# Side-chain replacements in a nanobody designed against Eubacterium MIF

The target was macrophage migration inhibitory factor (MIF) from Eubacterium.

Target sequence: MPYIQISLSKKLTDEEKRALAAGVAALVPMLPGKPGDRAIVQIDDGCSLYRGGEPAACAFMETRLYGKTPEPYLRAYTEKLFELFEEQLGYGGNQIYFNILELDHWGSKGSLR

Starting nanobody, numbered sequentially: QVQLQESGGGLVQPGGSLRLSCAASGFTLNKRFMYWVRQAPEKGLEWVSTIVPGSEYAYYKDSVKGRFTVSRDNAKNTLYLQMNSLKPEDAAQYYCARFFLNALGGSGFAYRGQGTQVTVSS

In silico complex, binder last:
Amino acid sequence: MPYIQISLSKKLTDEEKRALAAGVAALVPMLPGKPGDRAIVQIDDGCSLYRGGEPAACAFMETRLYGKTPEPYLRAYTEKLFELFEEQLGYGGNQIYFNILELDHWGSKGSLR
Amino acid sequence: QVQLQESGGGLVQPGGSLRLSCAASGFTLNKRFMYWVRQAPEKGLEWVSTIVPGSEYAYYKDSVKGRFTVSRDNAKNTLYLQMNSLKPEDAAQYYCARFFLNALGGSGFAYRGQGTQVTVSS
Repeated sequence: MPYIQISLSKKLTDEEKRALAAGVAALVPMLPGKPGDRAIVQIDDGCSLYRGGEPAACAFMETRLYGKTPEPYLRAYTEKLFELFEEQLGYGGNQIYFNILELDHWGSKGSLR
Repeated sequence: QVQLQESGGGLVQPGGSLRLSCAASGFTLNKRFMYWVRQAPEKGLEWVSTIVPGSEYAYYKDSVKGRFTVSRDNAKNTLYLQMNSLKPEDAAQYYCARFFLNALGGSGFAYRGQGTQVTVSS
């Protein structure tokens, strides 16, 4: 099940956070075997983000996945993620950063991987 | 000019079904994240569902999951919400919406229609 962490400099209202989290959860099923209702989305708004030592208006997102995902699915997910963040955060493409971490070990439901 | 027109609301008994429609003009529905939201008396807007542009991937509020299905007809530029097994707590004014952060007044759902009323008799 995915874990998604979003750090962004802009402060959001509760409704904006809900809409962003819902949008991200809707993208998760684009990844094979990943149901959106099982994803945990963490939103850290109002973050002190710096780039080159200067305050930056930006967003950084990590998507953590158990196991491997074929690259075409990751690419499609990424394209929709940019669209979502531009639409909901008002940031341009040069203000949005992300990575995707594929992990070999995952704990859930009281069991080891 | 962006316009959204909801329809298909009405009075149903608990357990009944309704299909809401949202006709869009001035933009292509399939190129935007679209939302269904609802508002009951004396409550704020409540998110119901979101559909991903260019696909059928969607996400739902837990209380409606398995009962509601969002879809769209790209040829008609129309969004749908199929509501099954309706409960009294689903009674509300339903809106389809586009979300723009800080668009036109700071609300998260800046572009929405007039809404359509769903009433569930208890």

Every structure and binding outcome described here was predicted by computation rather than measured.

## 1. Val52Tyr

Val52Tyr was introduced into the binder's CDR2, with essentially no change in predicted binding. Valine had rested against target Ala26, Leu27 and Lys80. Of these, tyrosine kept only Lys80, adding a hydrogen bond to its backbone. The nanobody shifted, and gains elsewhere may have offset the losses. The starting design remained the running best.

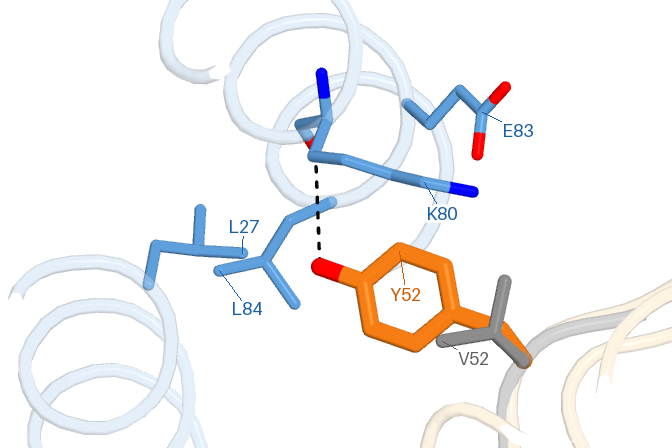
Val52Tyr (old side chain gray, new orange) near target Leu27, Lys80, Glu83 and Leu84 (blue), with the old binder laid onto the new pose. Each close-up shows one of several predicted models, with close polar atoms joined by dashes; a bond that most other predictions lack is treated as absent in the text.

## 2. Phe33Thr

For Phe33Thr in CDR1, the model indicated impaired binding. Phenylalanine had covered target Leu27, Glu83 and Leu84 while its backbone hydrogen-bonded to Glu87. The mutant could not be placed reliably, but a small, polar threonine would presumably leave much of that helical surface uncovered.

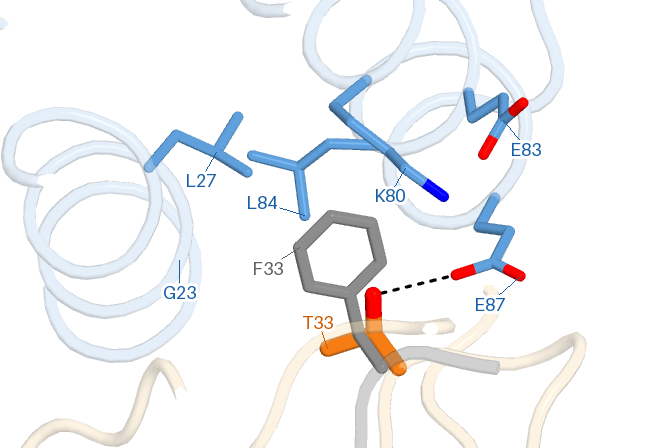
Phe33Thr near target Leu27, Glu83, Leu84 and Glu87.

## 3. Tyr35Phe

In the CDR1 mutant Tyr35Phe, binding was predicted to deteriorate. Tyrosine had lain against target Ala19 and hydrogen-bonded to its backbone and to Gln88. No dependable complex emerged, but since phenylalanine lacks only the hydroxyl, those hydrogen bonds probably mattered.

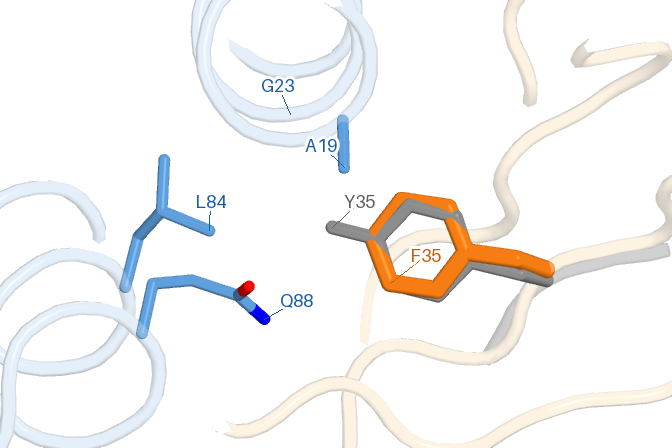
Tyr35Phe near target Ala19, Gly23, Leu84 and Gln88.

## 4. Phe33Ile

Phe33Ile undermined the modelled interaction and left the binder's placement uncertain. Unlike threonine, isoleucine is wholly nonpolar, yet it too fell short. The target patch of Leu27, Glu83 and Leu84 seemed to need the breadth of an aromatic ring.

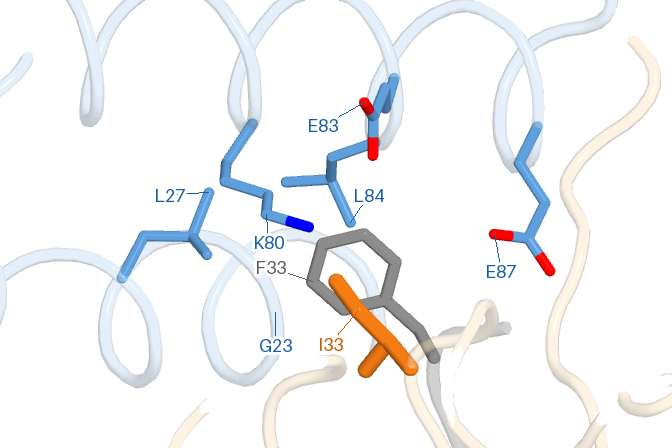
Phe33Ile near target Leu27, Glu83, Leu84 and Glu87.

## 5. Val52Thr

The computed verdict on Val52Thr was destabilizing, and no trustworthy binding geometry was found. Threonine has nearly the shape of valine but exchanges a methyl for a hydroxyl. That polar group was probably a poor neighbour for target Ala26 and Leu27.

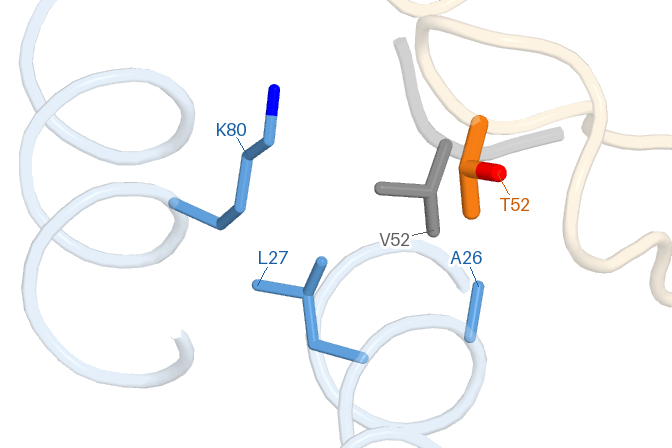
Val52Thr near target Ala26, Leu27 and Lys80.

## 6. Arg32Asp

For Arg32Asp in CDR1, predicted binding was lower. Arginine had only grazed target Glu87, and the mutant had no well-defined pose, so direct contacts explained little. Charge offered a plausible reason, since aspartate would bring a negative group near that glutamate.

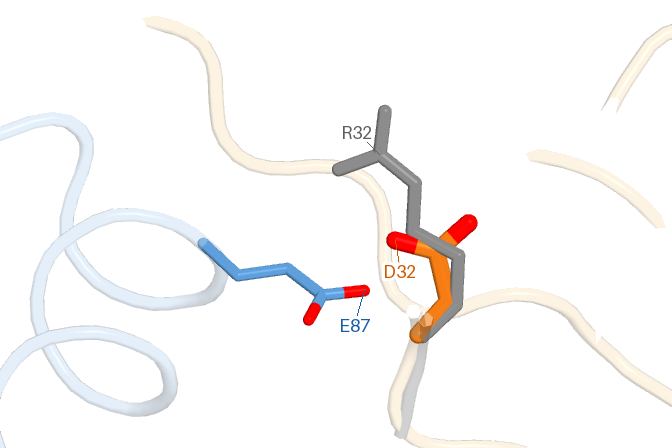
Arg32Asp near target Glu87, with the mutant laid onto the earlier pose.

## 7. Leu101Asp

Leu101Asp was made in CDR3, and the predicted outcome was a decline. Leucine had nestled among target Lys10, Leu12, Glu16, Gln88 and Leu89. The new contacts could not be established, but burying a carboxylate beside leucines and a glutamate would likely be costly.

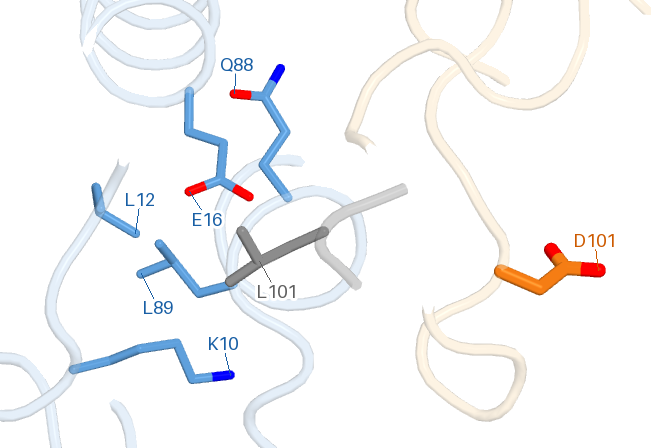
Leu101Asp laid onto the earlier pose, among target Lys10, Leu12, Glu16, Gln88 and Leu89.

## 8. Val52Gln

The model returned impaired binding for Val52Gln, without settling on a pose. Like threonine, glutamine put a polar group where valine had met target Ala26 and Leu27. The position apparently needed substantial nonpolar surface, which the tolerated tyrosine still supplied through its ring.

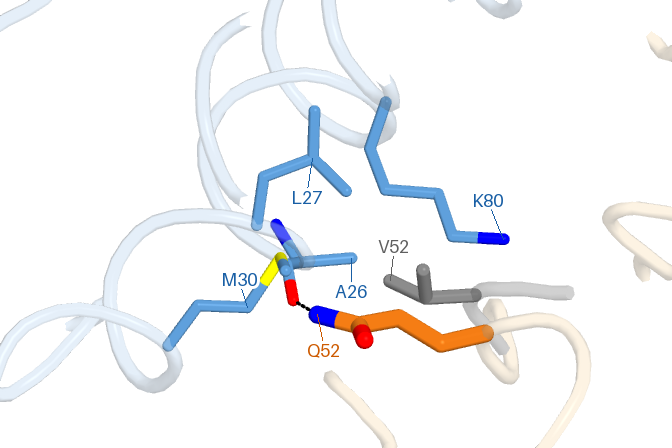
Val52Gln near target Ala26, Leu27, Met30 and Lys80.

## 9. Pro53Ser

In the CDR2 mutant Pro53Ser, binding was predicted to improve. Proline had engaged target Lys80 through a backbone hydrogen bond. Serine kept it and added side-chain hydrogen bonds to Lys80 and Glu83. A hydroxyl both donates and accepts, which probably suited these oppositely charged neighbours. Binder Phe109 also gained contact with target Glu15. This mutant became the running best.

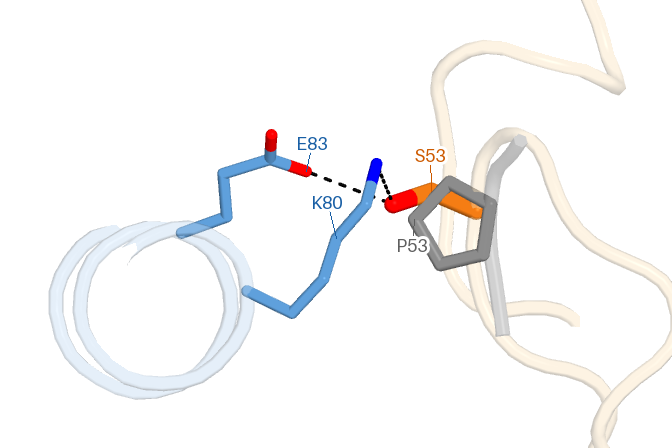
Pro53Ser beside target Lys80 and Glu83.

## 10. Phe100Arg

Phe100Arg in CDR3 greatly reinforced the modelled interaction. Phenylalanine had leaned on target Glu87, whereas arginine hydrogen-bonded to that residue's backbone. Its positive charge may also have complemented this acidic end of the helix. Elsewhere, binder Ser107 gained a hydrogen bond to target Glu15, and binder Leu101 stopped packing against target Gln88. The replacement joined Pro53Ser in the running best.

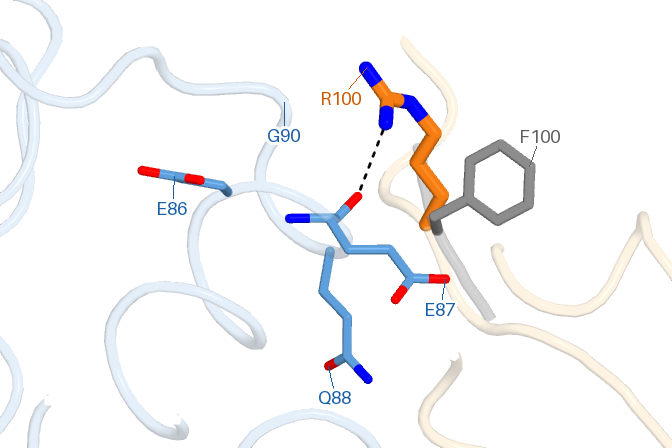
Phe100Arg near target Glu86, Glu87, Gln88 and Gly90.

## 11. Leu101Lys

The computed verdict on Leu101Lys was strongly destabilizing. Leucine had fitted against target Lys10, Leu12, Glu16 and Leu89, with a main-chain hydrogen bond to Gln88. Lysine merely brushed target residues 87 to 90, and binder Arg100 lost its hydrogen bond. With both charges disfavored, the site appeared to require a hydrophobic side chain.

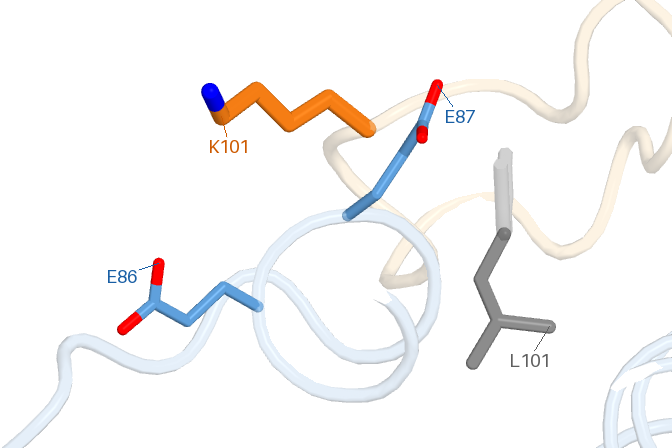
Leu101Lys near target Glu86 and Glu87, with the old binder laid onto the new pose.

## 12. Arg32Gly

For Arg32Gly, predicted binding was much lower. In the running best, arginine now formed a salt bridge with target Glu87, which glycine scarcely reached. Binder Val52 also lost contact with target Lys80, and binder Ser53 its hydrogen bond to target Glu83. Together with the aspartate result, this suggested that a long, positive side chain was valuable here.

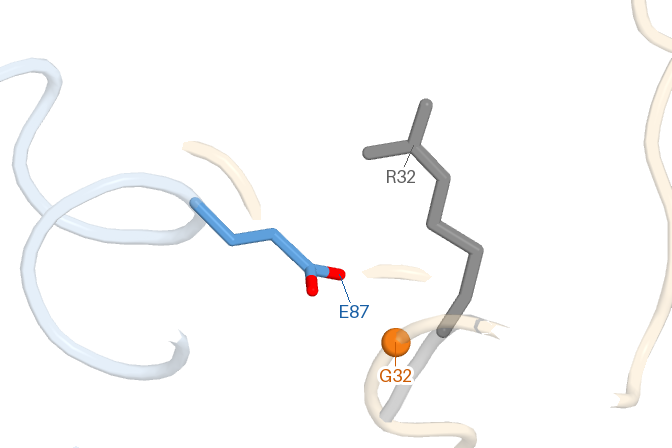
Arg32Gly beside target Glu87.

## 13. Phe99Asn

Phe99Asn was introduced into CDR3, and predicted binding declined. The ring had lain across target Glu16, Ala19 and Gln88, whereas asparagine found no lasting partner. The nanobody shifted and made new contacts, but lost the Arg32 salt bridge and the hydrogen bond from Tyr35 to target Ala19. The ring probably helped to hold the binder in register.

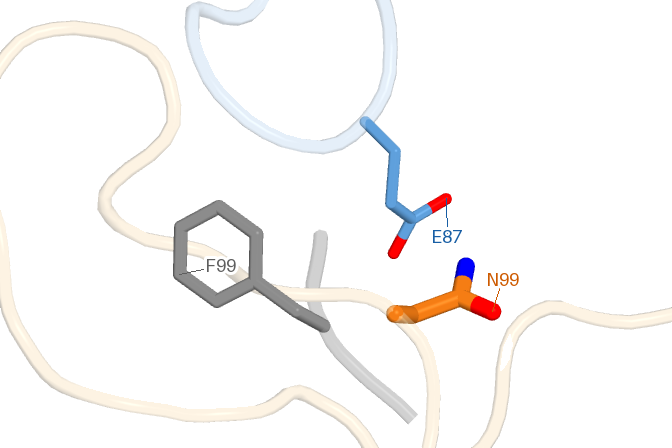
Phe99Asn near target Glu87, with the old binder laid onto the new pose.

## 14. Phe99Glu

For Phe99Glu, the model indicated severely impaired binding and gave no credible pose. Like asparagine, glutamate removed the aromatic surface. It would also place a negative charge near target Glu16, which may explain the larger penalty.

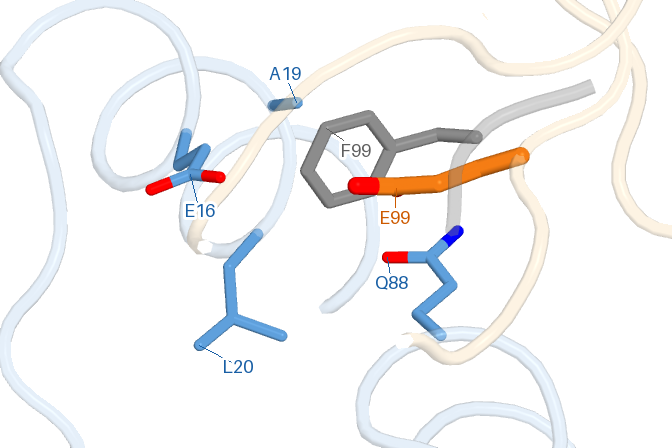
Phe99Glu laid onto the earlier pose, near target Glu16, Ala19, Leu20 and Gln88.

## 15. Tyr57Leu

In the CDR2 mutant Tyr57Leu, binding was predicted to improve. Tyrosine had touched target Pro29 and Met30. Leucine kept only Met30, while binder Leu45 in the framework gained contact with target Glu15. A compact aliphatic group may have fitted the methionine better, although the contacts did not clearly explain the gain. The replacement was carried into the running best.

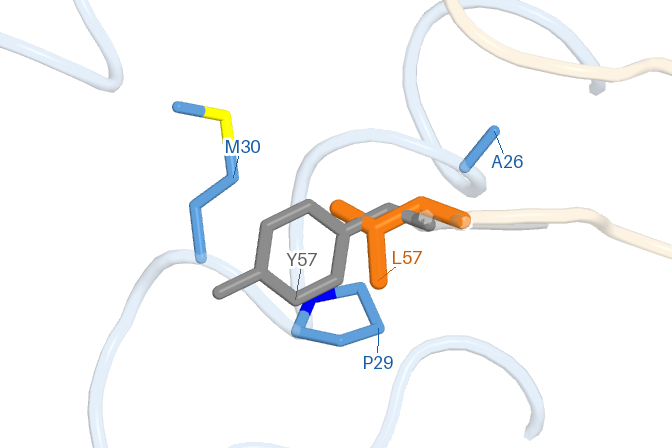
Tyr57Leu near target Ala26, Pro29 and Met30.

## 16. Phe109Lys

Phe109Lys in CDR3 badly undermined the modelled interaction. Phenylalanine had covered target Glu15 and Ala19, but lysine made no persistent contact, despite the nearby acids. Binder Phe99, Arg100 and Leu101 lost contacts with target Glu16, Glu87 and Leu12, respectively, and new contacts did not compensate. The ring may have braced the whole loop.

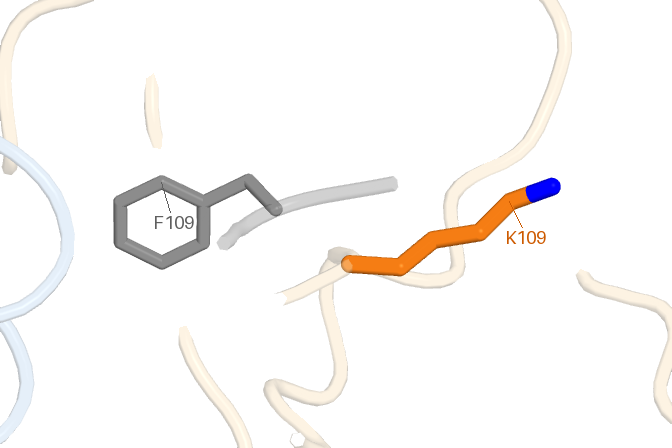
Phe109Lys, with the old binder laid onto the new pose.

## The preferred design and its interface

The best design overall combined Pro53Ser, Tyr57Leu and Phe100Arg, and was predicted to bind far better than the starting nanobody.

Final sequence: QVQLQESGGGLVQPGGSLRLSCAASGFTLNKRFMYWVRQAPEKGLEWVSTIVSGSELAYYKDSVKGRFTVSRDNAKNTLYLQMNSLKPEDAAQYYCARFRLNALGGSGFAYRGQGTQVTVSS

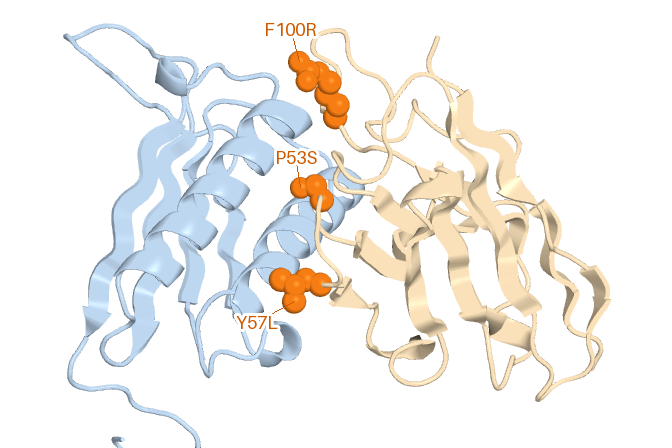
The final complex, with the target pale blue, the binder pale orange, and binder Ser53, Leu57 and Arg100 as orange spheres.

The predictions favored a binder that covered the nonpolar patches on and beside the target's helices. Aromatic rings were preferred at binder positions 33, 99 and 109, and leucine at 101, against target Leu12 and Leu89. Position 52 accepted valine or tyrosine, while leucine surpassed tyrosine at 57, beside target Met30.

Around this packing, the predictions favored well-placed polar groups on the binder: the Tyr35 hydroxyl toward target Ala19 and Gln88, Ser53 between target Lys80 and Glu83, and arginines at 32 and 100 near target Glu87. The replacements to avoid were smaller side chains at binder position 33, threonine or glutamine at 52, loss of the hydroxyl at 35 or the arginine at 32, and polar or charged residues at 99, 101 and 109. Even on this acidic surface, a positive charge was predicted to weaken binding greatly when it displaced the hydrophobic anchor at 101 or 109.